Q: The target is a TIGR01244 family phosphatase from Paracoccaceae.

Target sequence: MNIRKVASDIAVSDQLGPKDLPLVRSLGYRSVVCNRPDGESGDQPLFESVQTAAELSDIATRYLPIVSGAPTPDAIDEMRILIRELPKPILLYCRSGARSAMLVEAALAGRSDQ

Starting nanobody, numbered sequentially along the chain: EVQLVESGGGVVQPGGSLRLSCVASRISVSDLDIAWYRQTPGNQRDWLATIEDDGLISYADSVKGRFTVSRDNAKNTVYLQMNSLRPEDTALYYCRDMINMYWGQGTLVTVSS

Co-folded model of the target and the binder:
């Protein structure tokens, strides 16, 4: 589990499993956003498994899958809503964290552009 | 700690080709997601392509079919092959470590007749 901060109150990581959620909570995160579509890899935990474990650890979750490539305008708009509404700090994840980082950067850049 | 060095930029005529290199140190490129970006003056850096550590490659629509990413693990290098270059491809090109969130220094590509 490789967590990196990308903005105030926002971090990204590689793939989370259900067993990671107690540690994620102990590190202070209140929300987790999954950016990895279910079924990308045979060894990938389903989002539902992560969601169930997060509920037990008092972590809000959202599923916002990003297929490889640039995030769509709709995904960027949804991420802006989530940044505004989710309990902070927020941890996003995908396979490596790269797609999550691109999504957050796009969401925050639009904020400065009106 | 991770360092990325771009090279291979230069001046080329429209329709020409260039290959950019992104050499990593202190960590294997096979453990990184490397993205290519470019920037023109006064604009944000534009994402072009990413190669993930498992070899999955994705491209921005604006360069799909003209640009190709590849990786040579023995040389610890990621390449950007740019074909059919146009004046609007003139920019400063960066590689980025998407795992550790570090930028390279950039290499300038100028496409002019």
């Amino acid at each position: 589990m490789n967590i990196r901060k990308v903005a105030s109150d926002i971090a990204v990581s590689d793939q989370l499993g259900p067993k990671d959620l107690p540690l994620v909570r102990s590190l202070g995160y209140r929300s987790v956003v999954c950016n990895r579509p279910d079924g990308e890899s045979g060894d990938q935990p389903l989002f539902e498994s992560v969601q169930t474990a997060a509920e037990l650890s008092d972590i809000a979750t959202r599923y916002l899958p990003i297929v490889s490539g640039a995030p769509t305008p709709d995904a960027i708009d949804e991420m802006r809503i989530l940044i505004r509404e989710l309990p902070k700090p927020i941890l996003l994840y995908c396979r490596s964290g790269a797609r999550s980082a691109m999504l957050v950067e796009a969401a925050l850049a639009g904020r400065s552009d009106q | 700690e991770v360092q990325l060095v771009e090279s291979g930029g230069g001046v080329v005529q429209p329709g020409g080709s260039l290959r950019l290199s992104c050499v990593a140190s202190r960590i294997s490129v096979s453990d990184l997601d490397i993205a290519w970006y470019r920037q023109t003056p006064g604009n944000q850096r534009d994402w072009l392509a990413t190669i993930e550590d498992d070899g999955l490659i994705s491209y921005a629509d604006s360069v799909k079919g003209r640009f190709t990413v590849s990786r040579d693990n023995a040389k610890n290098t990621v390449y950007l092959q740019m074909n059919s270059l146009r004046p609007e491809d003139t920019a400063l090109y960066y590689c980025r470590d998407m795992i550790n969130m570090y930028w390279g220094q950039g290499t300038l590509v100028t496409v002019s007749s």

Each effect comes from rating a predicted interface, so structures and outcomes alike are computed rather than measured.

What does D54N in the binder's CDR2 do?

A: It is expected to help. D54 forms a salt bridge with the target's R95, whereas neutral N54 simply rests against it. The binder's D33, E52 and D53 also pair with that arginine, so removing a fourth acid may ease repulsion among them. This mutant becomes the working design.

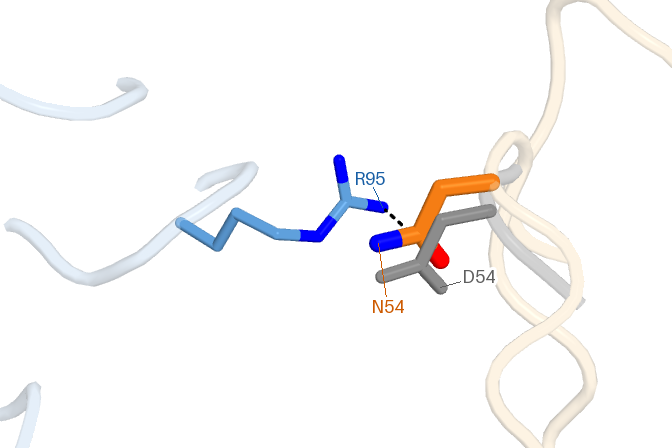
D54N beside the target's R95, with the old side chain in gray, the new one in orange and target residues in blue. Dashes in these pictures mark polar contacts in a single prediction; the discussion ignores those that don't recur across predictions.

Q: What about R96V, in CDR3?

A: The mutant ranks far worse. The binder's R96 makes a salt bridge with E105 on a target helix. Valine is short and uncharged, so it cannot do the same, and the prediction finds no reliable placement for the nanobody.

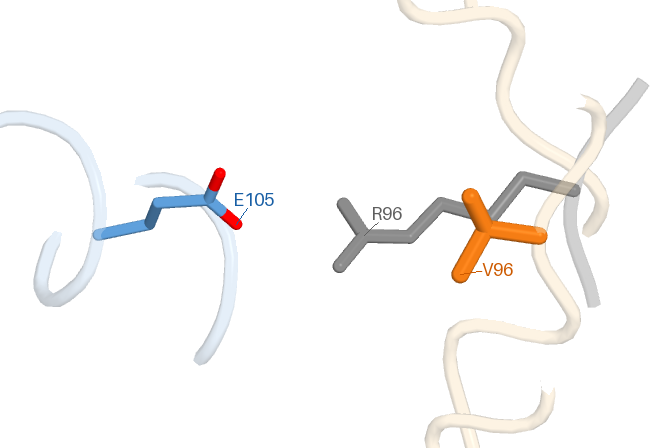
R96V near the target's E105.

Q: And R96K?

A: It scores below the working design. Lysine still forms the salt bridge with the target's E105, so charge alone seems insufficient. Arginine's longer reach and broad, flat tip, which offers more hydrogen bonds, may suit the site better.

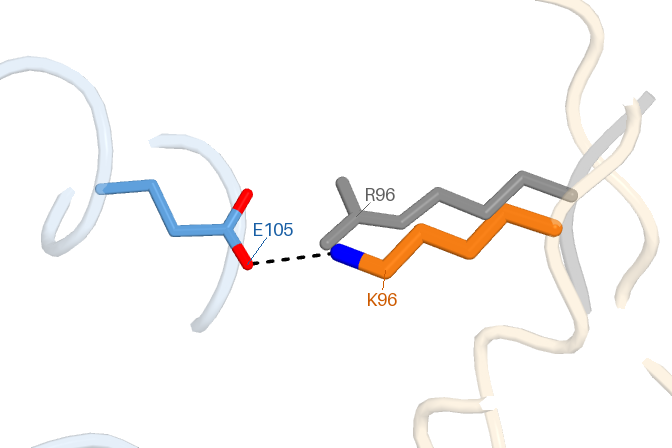
R96K with the target's E105.

Q: How does M98D, also in CDR3, fare?

A: This change is expected to hurt badly. The binder's M98 lies against the target's A98 and M102, while its backbone hydrogen-bonds to the target's R4. With aspartate, the arrangement of the complex becomes uncertain, probably because a charge is poorly tolerated against that nonpolar helical surface.

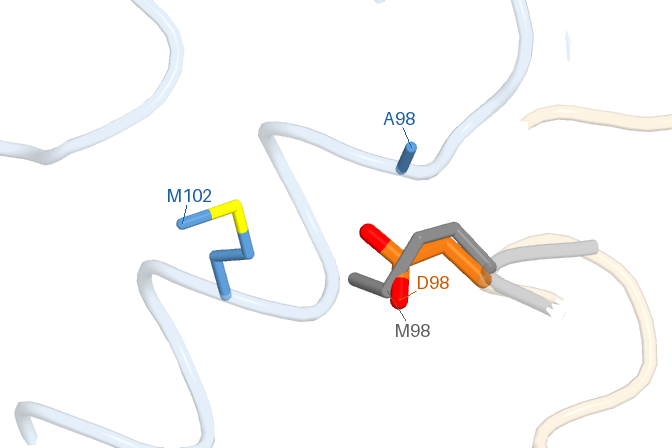
M98D laid onto the earlier design's pose, with the target's A98 and M102.

Q: What happens with D53W in CDR2?

A: It scores far below the working design. A small acid paired with the target's R95 gives way to a bulky neutral ring, and no dependable binding mode emerges. The lost charge, the added bulk or both could be responsible.

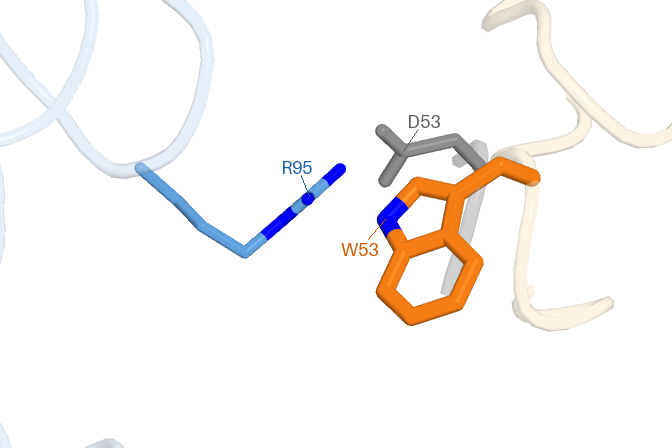
D53W near the target's R95.

Q: What about M101T in CDR3?

A: That ranks much worse. The binder's M101 leans on the target's A101, and with threonine the nanobody has no well-defined position. A short, branched, more polar side chain probably cannot reproduce methionine's nonpolar contact.

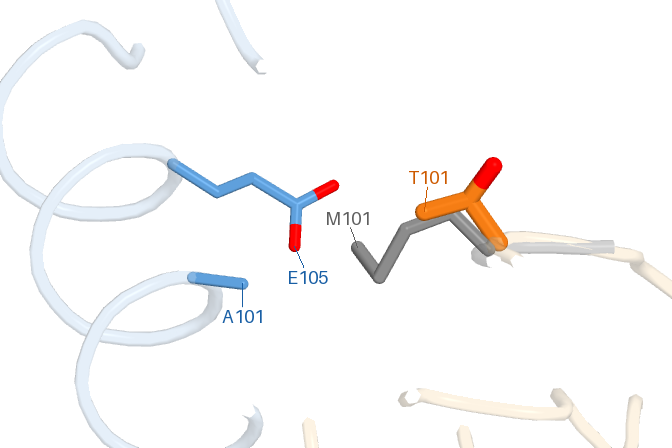
M101T with the target's A101 and E105.

Q: Suppose D53Q and R96Y are made together?

A: The pair is expected to hurt. The binder's salt bridges from D53 to the target's R95 and from R96 to the target's E105 both disappear. The nanobody sits differently, with Q53 making no lasting contact and Y96 lying against the target's L56. This mutant cannot separate the effects of the two changes.

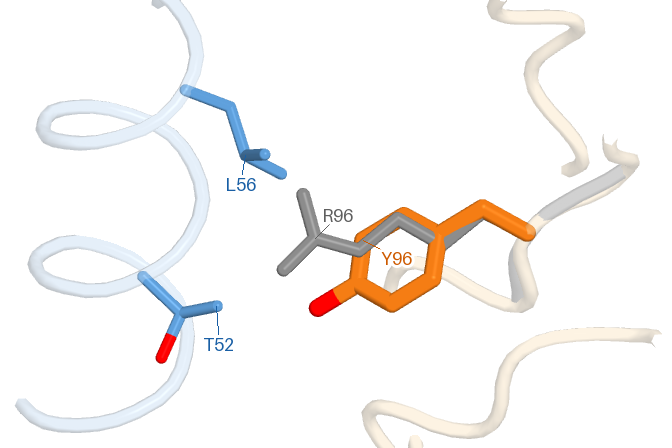
R96Y, with the old binder laid onto the new pose, near the target's T52 and L56.

Q: How does M101R compare?

A: It falls far below the working design. Methionine's contact with the target's A101 is replaced by no trustworthy docking at all. Arginine has the length that threonine lacks, so the two results suggest this position needs both reach and nonpolar character.

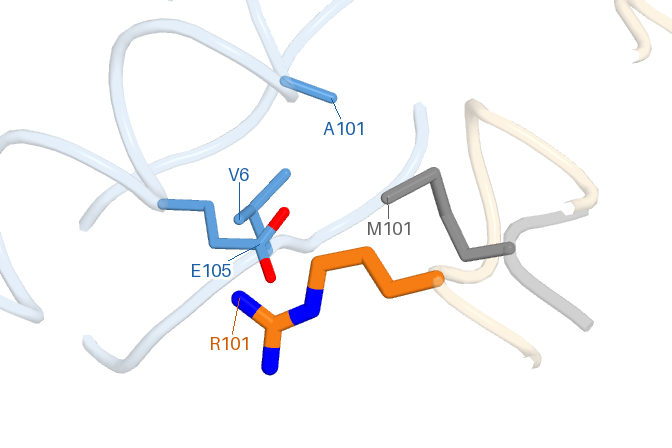
M101R with the target's V6, A101 and E105.

Q: And R96S?

A: A much worse ranking results. Serine's small hydroxyl offers neither the reach nor the charge for a salt bridge with the target's E105, and the modelled complex is unreliable.

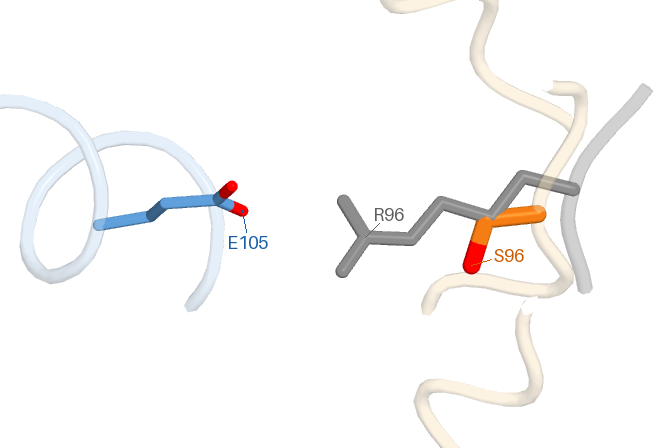
R96S near the target's E105.

Q: What do V29L and I34M do together in CDR1?

A: This mutant scores above the working design and takes its place. Neither position touches the target consistently, before or after, so the contacts don't explain the gain. The new nonpolar side chains might adjust the loop that holds the binder's D33, but neither change can be credited individually.

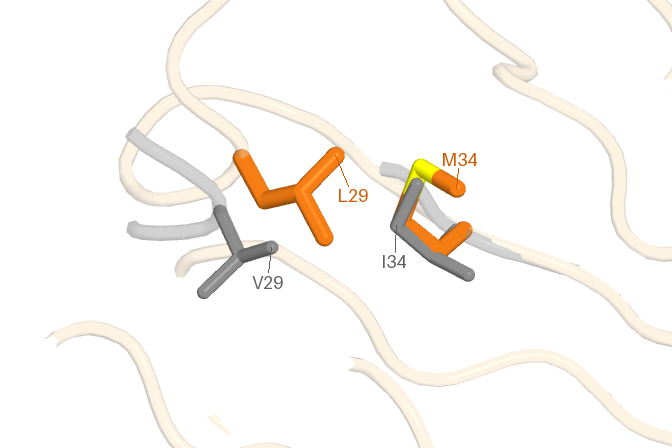
V29L and I34M, with no target residue close enough to be drawn.

Q: What about D33F in that same loop?

A: It is expected to hurt a great deal. The binder's D33 forms a salt bridge with the target's R95, hydrogen-bonds to S96 and touches A98. Phenylalanine instead nestles against the target's G69, A98, R99 and M102, and the nanobody shifts.

The binder's E52 and L56 now meet the target's S68, and E52 hydrogen-bonds to the backbone of G69. However, E52 loses its own salt bridge with R95, and the binder's framework residue W47 leaves G69. The new contacts apparently cannot make up for the disrupted polar network.

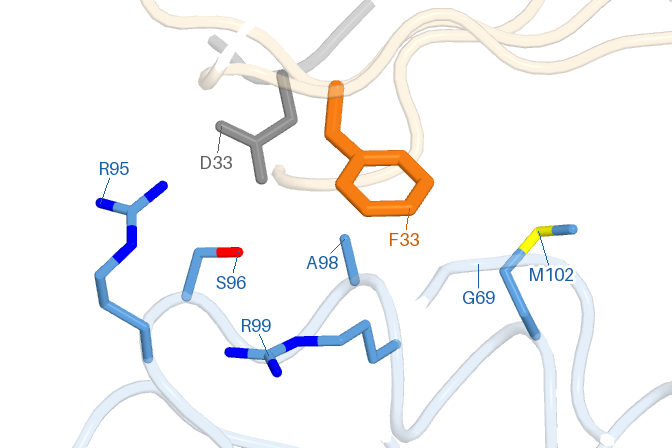
D33F among the target's G69, R95, S96, A98, R99 and M102.

Q: How does E52Y in CDR2 turn out?

A: It ranks far worse. The binder's E52 pairs with the target's R95, while tyrosine only grazes the target's G69, R95 and R99. The ring seems to give up a salt bridge without finding a snug fit in return.

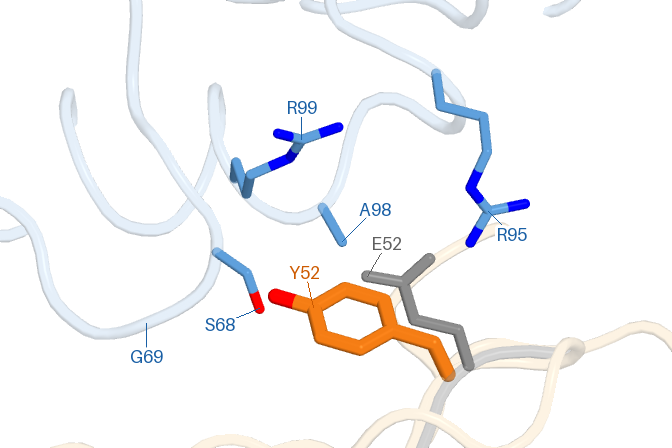
E52Y with the target's S68, G69, R95, A98 and R99.

Q: What does R96G do?

A: The mutant scores well below the working design. Glycine leaves no side chain to meet the target's E105 and may also loosen CDR3. The prediction cannot place the nanobody with confidence.

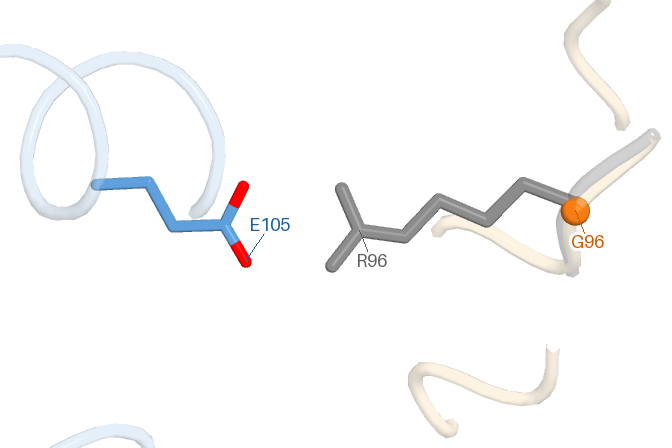
R96G laid onto the earlier design's pose, near the target's E105.

Q: What about N54D combined with M98F?

A: Together they are expected to hurt considerably. In the working design, the binder's N54 only brushes the target's R95, and M98 touches just the target's M102. D54 restores its salt bridge, while F98 contacts the target's A98, A101 and M102 and makes a backbone hydrogen bond to R4.

Yet the binder's I99 no longer rests on the target's S96, and its M101 loses the target's A101. The ring may displace its neighbors, but N54D also reverses a favorable change, so the cost cannot be assigned to either alone.

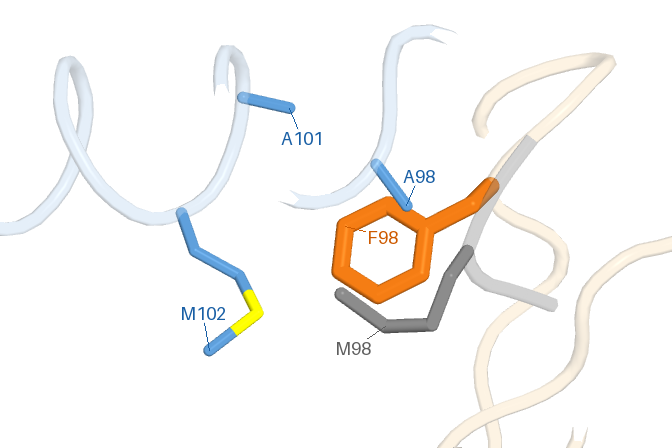
M98F with the target's A98, A101 and M102.

Q: And S58Y in CDR2?

A: It ranks better and becomes the working design. The binder's S58 scarcely reaches the target's G69, whereas tyrosine lies against both S68 and G69. Small residues leave that target loop's backbone accessible, which plausibly suits a flat aromatic ring.

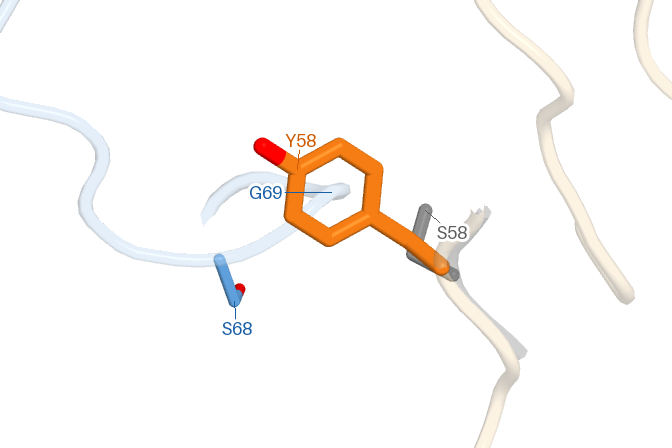
S58Y with the target's S68 and G69.

Q: What does R96Y do on its own?

A: It scores far below the working design. Neutral tyrosine cannot replace the salt bridge with the target's E105, and no convincing complex is predicted. The alternative placement seen when it accompanies D53Q does not emerge with confidence here.

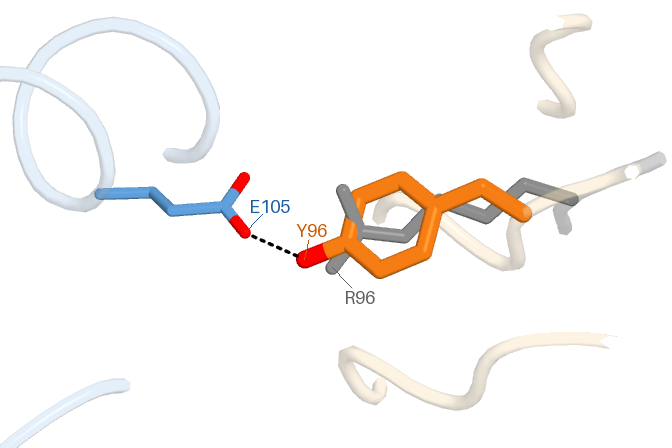
R96Y near the target's E105.

Q: How do D53Y and M98L fare together?

A: They rank much worse. The binder's Y53 lies along the target's R95 without the salt bridge of D53, while L98 keeps methionine's contact with the target's M102 and adds A98. The lost acid is a plausible cause, in line with the other mutants at position 53, but leucine's effect is not isolated.

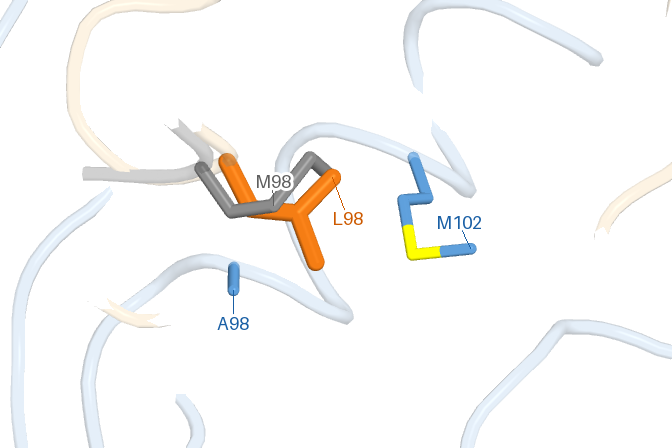
M98L with the target's A98 and M102.

Q: And R96E?

A: Reversing the charge is expected to hurt severely. An acid replaces the arginine that pairs with the target's E105, probably turning attraction into repulsion, and the nanobody's position becomes uncertain.

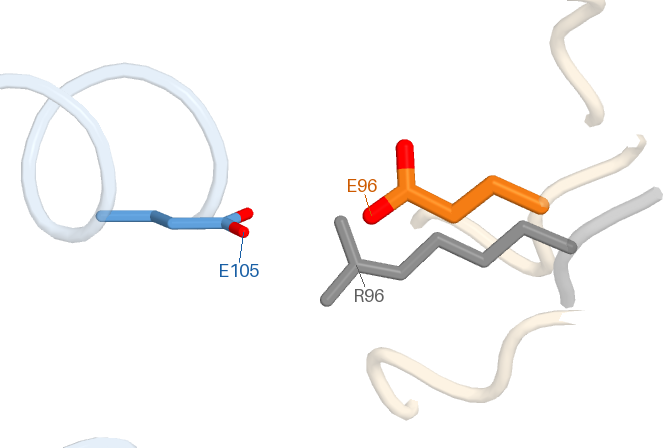
R96E near the target's E105.

Q: Which design is best overall?

A: The one carrying V29L, I34M, D54N and S58Y. It ranks far better than the start, and its interface is predicted with confidence.

Final sequence: EVQLVESGGGVVQPGGSLRLSCVASRISLSDLDMAWYRQTPGNQRDWLATIEDNGLIYYADSVKGRFTVSRDNAKNTVYLQMNSLRPEDTALYYCRDMINMYWGQGTLVTVSS

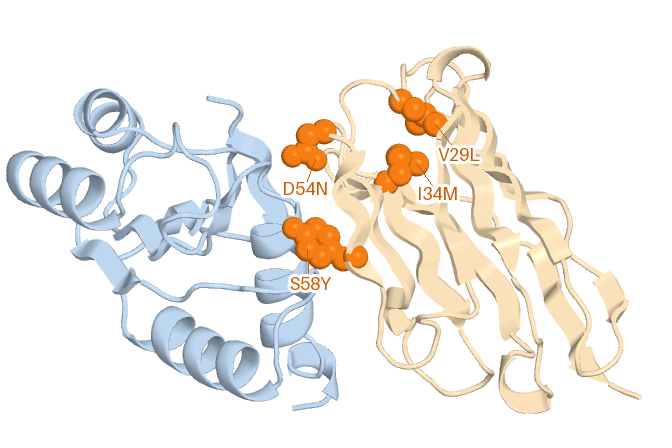
The whole final complex, with the target in pale blue, the binder in pale orange and side chains that differ from the start as orange spheres.

Q: What does this target want from a binder?

A: The predictions favor two charged anchors. The target's R95 is met by acids at binder positions 33, 52 and 53, with D33 also hydrogen-bonding to the target's S96. Position 54 does better as neutral asparagine than as another acid. The target's E105 calls for arginine at binder position 96, where even lysine ranks worse.

Around these anchors, they favor nonpolar contacts. The binder's M98 and M101 cover the target's M102 and A101 respectively, and I99 rests on the target's S96 while its backbone hydrogen-bonds to R4. Aromatic side chains suit the target loop from S68 to A70, where the binder's Y58 and W47 lie, with W47 also reaching M102. The L29 and M34 pair is favored without steady target contact.

The predictions argue against replacing the three anchoring acids with aromatic rings, giving up R96, putting an acid at position 98, or using a short polar or positively charged side chain at position 101. Added contacts are a poor guide when they come at the expense of these interactions.